# Refining a nanobody against Flavobacterium acyl carrier protein

The target is acyl carrier protein from Flavobacterium: MNKQETIQELKAIVKPYILNQEAFDSLTEDTDFINDLKINSANLVDVILDIEEKYNILIDNESMERMINVKAAMAIIETKLAEKSSESPEK

The starting nanobody, numbered sequentially along its chain, is: EVQLVESGGGQVETGGSLRLSCQASGSVSSIGRMAWFRQRPGKEREFVATIIMEDGSTTYGSSVKGRFTISRDNAKSTVYLQMNSLKPEDTAVYYCYAGLRSGRSWGQGTQVTVSS

Every structure and every change in binding described here is predicted, not measured.

## 1. Does R104I reduce the binder's predicted affinity for the target?

Yes, it reduces it. The binder's Arg104, in CDR3, only grazes the target's Glu53, and with isoleucine there the complex cannot be modelled reliably. So faint a contact does little to explain the decline. The starting design remains the running best.

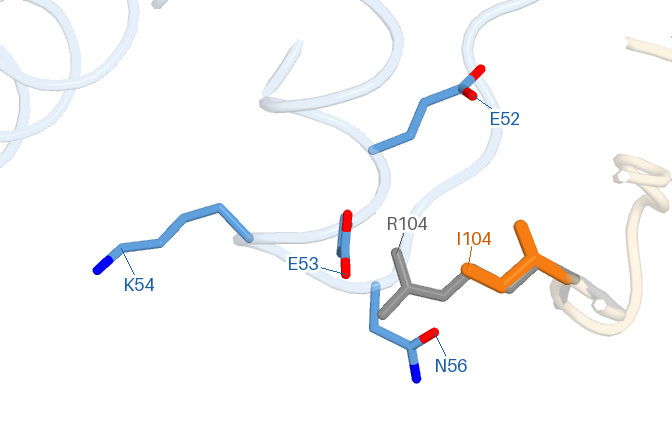
R104I overlaid on the earlier pose near the target's Glu52, Glu53, Lys54 and Asn56, with the old side chain gray, the new one orange and target residues blue. Here and below, any dashes link polar atoms that lie close in one sampled model; the description keeps to bonds found in a majority of the models.

## 2. Is the interaction likely to be reinforced by S57A, G99L and S102N?

Yes, likely reinforced, and greatly. None of the three original residues has a steady contact. Now Leu99 in CDR3 packs against the target's Glu52 and Leu58, while Ala57 in CDR2 brushes the target's Asn61, and Asn102 in CDR3 its Asn56 and Lys84.

The pose shifts too. The binder's Arg33 gains packing on the target's Glu52 and Leu58, and its Arg101 backbone hydrogen-bonds to the target's Asn56, though its Tyr97 stops packing on the target's Leu49. Added nonpolar contact plausibly helps, but no single change can claim the credit. All three carry forward.

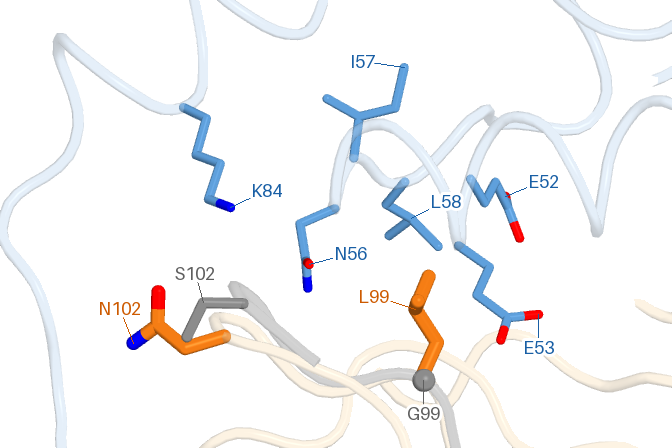
G99L and S102N near the target's Glu52, Asn56, Leu58 and Lys84, with the old binder overlaid on the new pose.

## 3. Should I expect S29Y and R33Y to boost binding?

No, expect a steep decline. Both sit in CDR1. Ser29 has no steady contact, but Arg33 packs on the target's Leu49, Glu52 and Leu58, forms a salt bridge with Glu52 and hydrogen-bonds to the backbone of Ile59. The variant has no dependable pose. Tyrosine lacks arginine's charge, which makes position 33 the likelier culprit. Neither change stays.

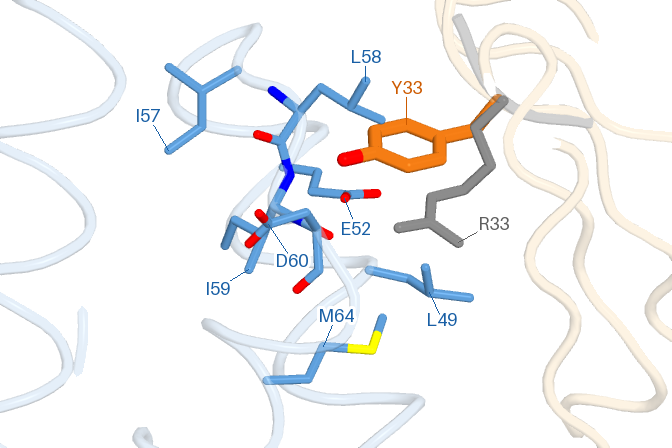
R33Y overlaid on the earlier pose, beside the target's Leu49, Glu52, Leu58 and Ile59.

## 4. Is the binder predicted to be weaker or stronger with R101Y?

Much weaker. In CDR3, the backbone of Arg101 hydrogen-bonds to the target's Asn56 and Lys84. Tyrosine packs on Lys84 but makes neither bond, and the binder's Thr59 loses its packing on the target's Val45. In this design, the ring's contact apparently fails to cover those losses. Arg101 stays.

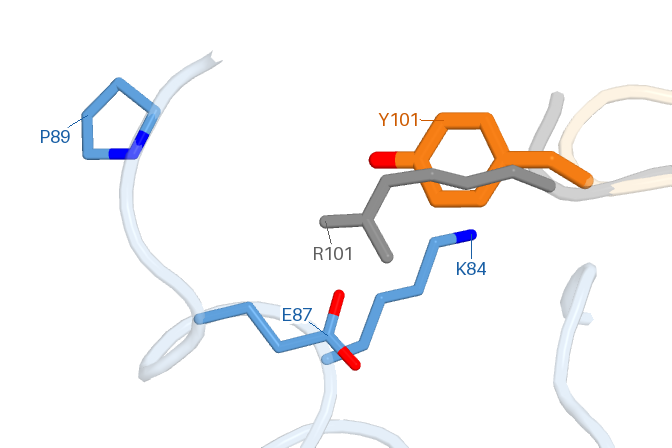
R101Y near the target's Lys84, Glu87 and Pro89.

## 5. How is Y97P expected to compare with the running best?

Binding is likely to be badly impaired. Tyr97, at the base of CDR3, makes only glancing contact with the target's Leu49 and Glu53, yet the proline variant cannot be placed with confidence. Proline restricts the backbone and removes the ring, so lost support for the loop may matter more than lost contact. The change is dropped.

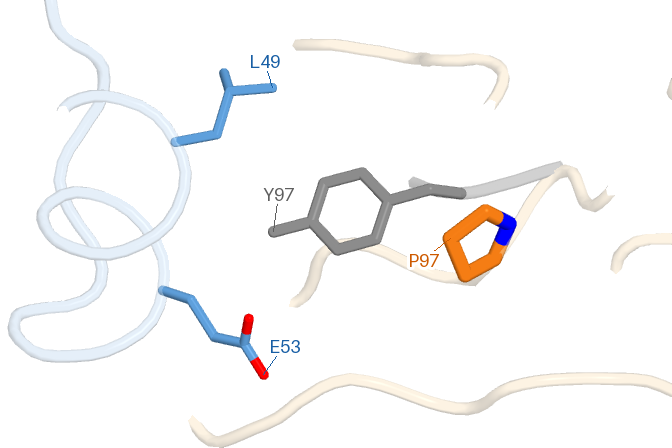
Y97P overlaid on the earlier pose, near the target's Leu49 and Glu53.

## 6. What consequence does L100I have for predicted binding?

It becomes far weaker. Leu100 in CDR3 hydrogen-bonds through its backbone to the target's Asn56, which isoleucine merely grazes. The binder's Arg101 also loses its backbone bond to the target's Lys84. Isoleucine branches closer to the main chain, which may disturb the loop shape these bonds need. Leu100 stays.

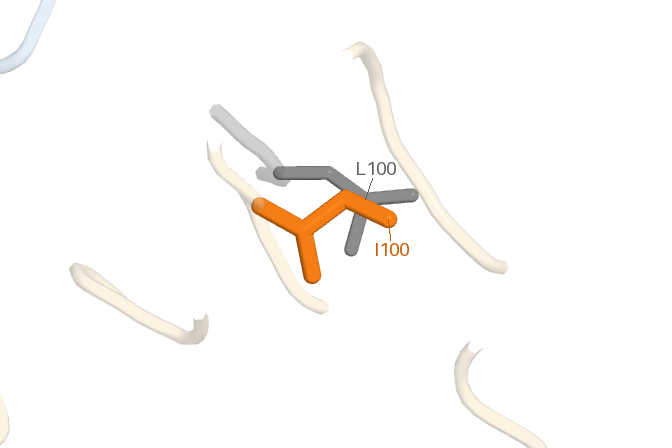
L100I, with no target residue close enough to be drawn.

## 7. Do L99R and G103S reduce the binder's predicted affinity?

Yes, they reduce it. In CDR3, Arg99 keeps leucine's packing on the target's Glu52 and Leu58, adding a salt bridge to Glu53 and hydrogen bonds to Asn56 and the Glu52 backbone. Ser103, however, loses glycine's backbone bond to the target's Asn56.

As the pose shifts, the binder's Asn102 gains a backbone bond to that asparagine, but its Arg101 loses both backbone bonds and its Arg33 stops packing on the target's Leu58. The new polar contacts seem not to repay the rearrangement, and neither change is kept.

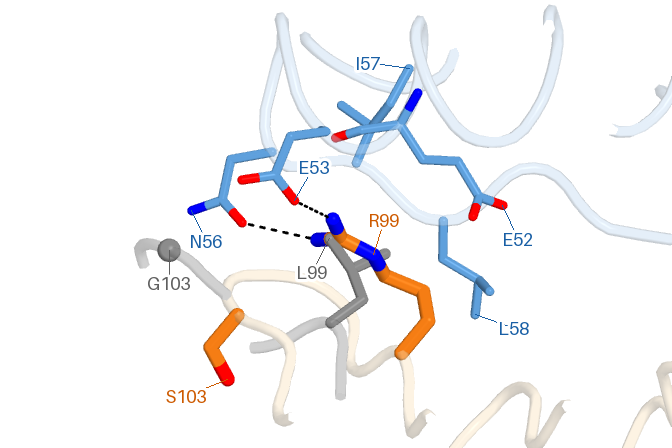
L99R and G103S near the target's Glu52, Glu53, Asn56 and Leu58.

## 8. Is the interaction likely to be reinforced by R104I in the current design?

Yes, likely reinforced. Arg104 now packs on the target's Glu53 and forms a salt bridge with it. Isoleucine keeps only the packing, and the binder's Arg101 loses its backbone bond to the target's Asn56, so the contacts do not explain the gain. This same change hurt in trial 1, suggesting that its effect depends on the surrounding loop and pose. Ile104 joins the running best.

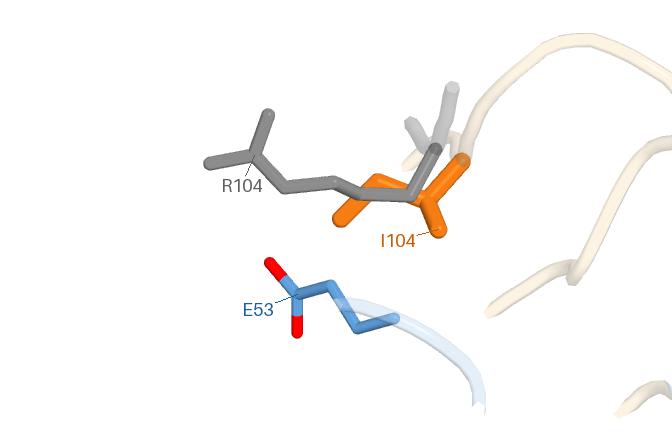
R104I beside the target's Glu53.

## 9. Should I expect R33F, T58L and R101Q to boost binding?

No, expect a large decline, with no trustworthy pose. The binder's Thr58, in CDR2, had a backbone bond to the target's Asn61, while its Arg101 only brushed the target's Asn56, Lys84 and Glu87. Phenylalanine at 33 cannot supply arginine's salt bridge to the target's Glu52 or its bond to Ile59. That is a plausible cause, though not an isolated one. All three are discarded.

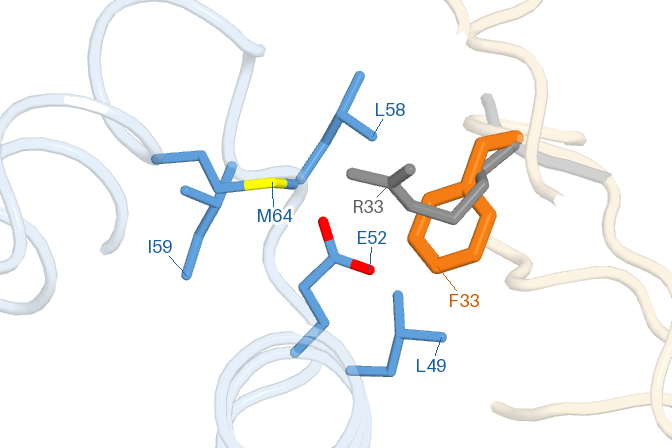
R33F overlaid on the earlier pose, near the target's Leu49, Glu52, Leu58 and Ile59.

## 10. Is the binder predicted to be weaker or stronger with G32L and R101Y?

Stronger. In CDR1, Leu32 packs on the target's Leu58, which glycine only grazed. Tyr101 replaces arginine's faint contacts with packing and a backbone hydrogen bond to the target's Lys84. Leucine suits a nonpolar partner, and a ring can lie along lysine's hydrocarbon stem.

Unlike in trial 4, Arg101 has no hydrogen bonds left to lose, which may explain the different result, although Leu32 could also be responsible. Both changes carry forward.

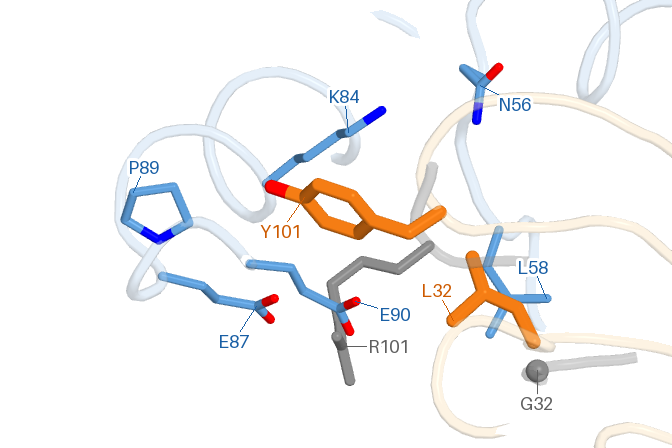
G32L and R101Y near the target's Asn56, Leu58, Lys84 and Glu87.

## 11. How is S30H expected to compare with the running best?

Binding is likely to be severely impaired. Neither serine nor histidine at this CDR1 position makes steady contact with the target, but the binder's Tyr101 loses its packing on the target's Lys84. The effect appears indirect, and the contacts say little about its size. Ser30 stays.

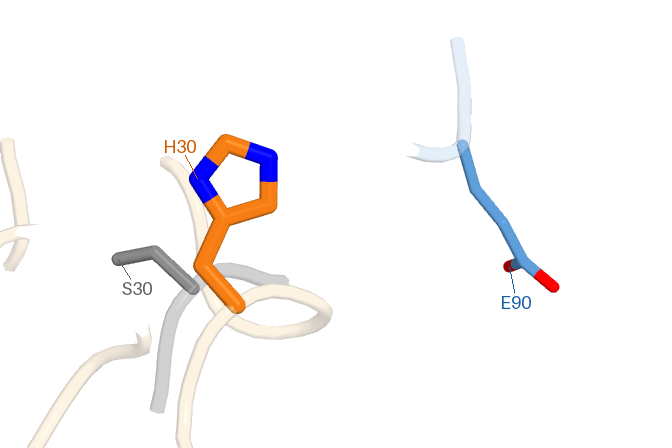
S30H near the target's Glu90.

## 12. What consequence do A57I, Y97W and L99F have for predicted binding?

It becomes much weaker, and no reliable pose emerges. The binder's Ala57 had lightly touched the target's Asn61, and its Tyr97 the target's Leu49 and Glu53. Leu99 had packed on the target's Glu52 and Leu58. Each replacement is bulkier, so crowding is a reasonable guess, but the site cannot be singled out. None is kept.

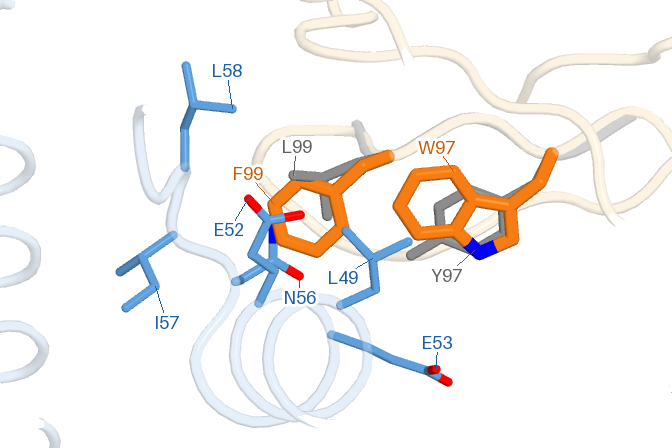
Y97W and L99F overlaid on the earlier pose, near the target's Leu49, Glu52, Glu53 and Leu58.

## 13. Do L99G, Y101G and I104K reduce the binder's predicted affinity?

Yes, sharply. Gly99 gives up the packing on the target's Glu52 and Leu58, and Gly101 the hold on its Lys84. Lys104 keeps the packing on the target's Glu53 and adds a salt bridge.

The pose shifts, letting the binder's Tyr97 pack on the target's Leu49 and its Asn102 engage the target's Asn56. Meanwhile the binder's Leu100 loses its bond to that asparagine, and framework residue Phe47 loses contacts with the target's Asp46 and Leu49. Two glycines probably cost more packing and rigidity than these gains restore. The running best stands.

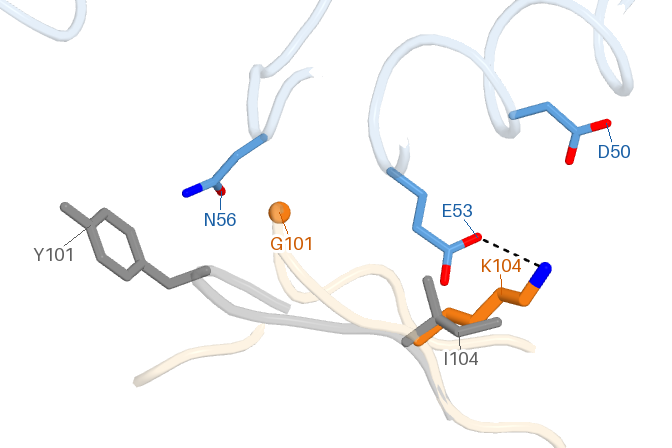
Y101G and I104K near the target's Asp50, Glu53 and Asn56, with the old binder overlaid on the new pose.

## 14. Is the interaction likely to be reinforced by I52R?

No, likely undermined, and heavily. Ile52 in CDR2 packs on the target's Leu58 and Asp60, and the arginine variant has no credible pose. Despite the nearby acid, this spot seems to suit a compact nonpolar side chain better than a long charged one. Ile52 stays.

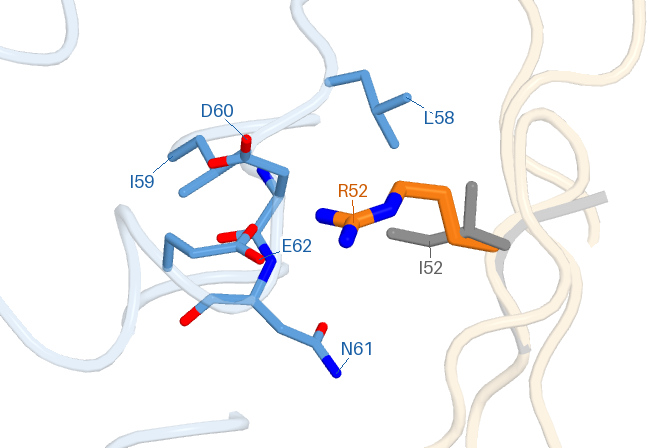
I52R overlaid on the earlier pose, near the target's Leu58, Asp60 and Glu62.

## 15. Should I expect L99Y and Y101L to boost binding?

No, expect a large decline. The swap replaces both the leucine packed on the target's Glu52 and Leu58 and the tyrosine resting on its Lys84, leaving the pose uncertain. As in trial 12, a ring at 99 may fit poorly, but neither trial tests it alone. Both changes are dropped.

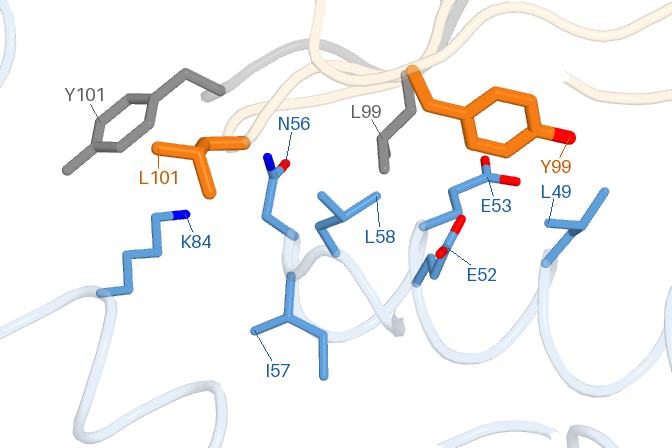
L99Y and Y101L overlaid on the earlier pose, near the target's Glu52, Leu58 and Lys84.

## 16. Is the binder predicted to be weaker or stronger with A57D and Y97G?

Far weaker, with no convincing pose. The binder's Ala57 only skims the target's Asn61, and its Tyr97 the target's Leu49 and Glu53, so direct contacts explain little. Aspartate brings negative charge toward an acidic surface, and glycine may leave the base of CDR3 unsupported. Neither is kept.

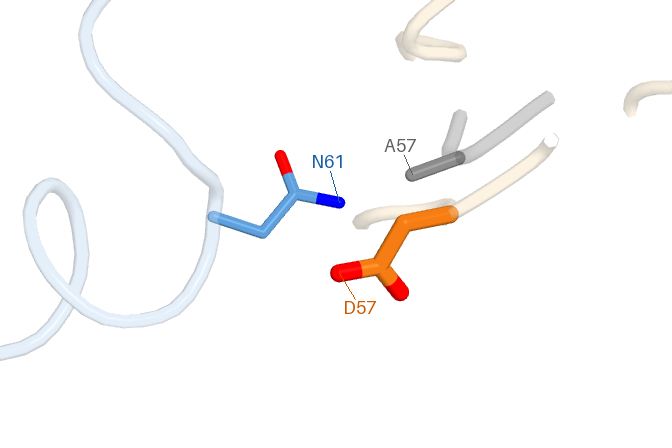
A57D near the target's Asn61.

## 17. How are R33I and Y97E expected to compare with the running best?

Binding is likely to be greatly impaired, and the complex cannot be placed reliably. Ile33 cannot reproduce arginine's polar bonds to the target's Glu52 and Ile59. Glu97 replaces a lightly touching ring with an acid near the target's Glu53. Lost attraction and added repulsion could both contribute, and the changes are discarded.

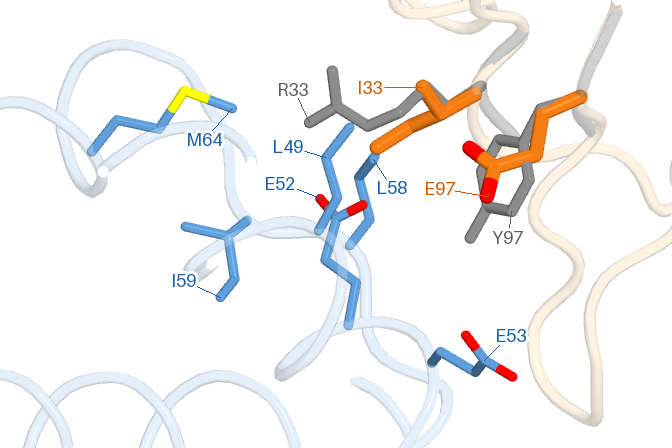
R33I and Y97E overlaid on the earlier pose, near the target's Leu49, Glu52, Glu53 and Ile59.

## What the predictions favor for this target

The best design comes from trial 10 and carries G32L, S57A, G99L, R101Y, S102N and R104I. Its interface is confidently modelled, and its predicted binding is far better than the starting design's.

Its sequence is: EVQLVESGGGQVETGGSLRLSCQASGSVSSILRMAWFRQRPGKEREFVATIIMEDGATTYGSSVKGRFTISRDNAKSTVYLQMNSLKPEDTAVYYCYALLYNGISWGQGTQVTVSS

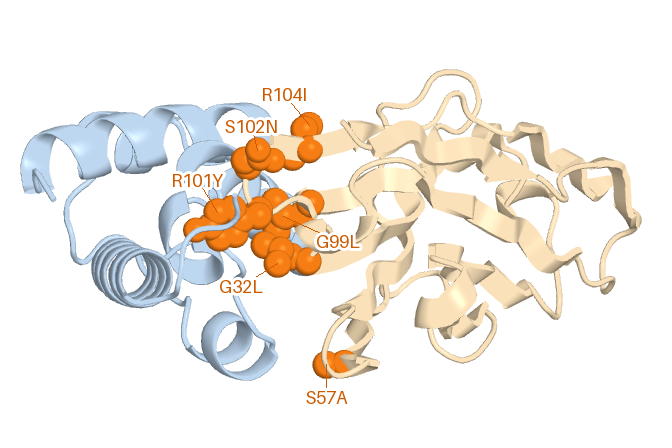
The final complex, with the target pale blue, the binder pale orange and side chains that differ from the start as orange spheres.

The predictions favor arginine at binder position 33, pairing with the target's Glu52, bonding to its Ile59 backbone and packing beside its Leu49 and Leu58. Every variant lacking it fares far worse, though each carries other changes too.

Around it, they favor aliphatic side chains: the binder's Leu32, Ile52 and Leu99 all meet the target's Leu58. Framework residues Phe37 and Phe47 cover the target's Leu49, with Phe47 also reaching its Val45 and Asp46. In CDR2, Thr58 and Thr59 hydrogen-bond to the target's Asn61.

In CDR3, the favored loop lets the backbones of Leu100 and Gly103 bond to the target's Asn56. Tyr101 rests on the target's Lys84 and Ile104 on its Glu53, but both changes hurt when tried in earlier designs, so context matters.

The predictions argue against arginine at binder position 52, isoleucine at 100 and histidine at 30. More tentatively, they discourage rings or glycine at 99 and replacing Tyr97, despite its faint contacts. Acidic as this surface is, extra positive charge is no shortcut: both variants that add a salt bridge to the target's Glu53 are predicted to bind less well.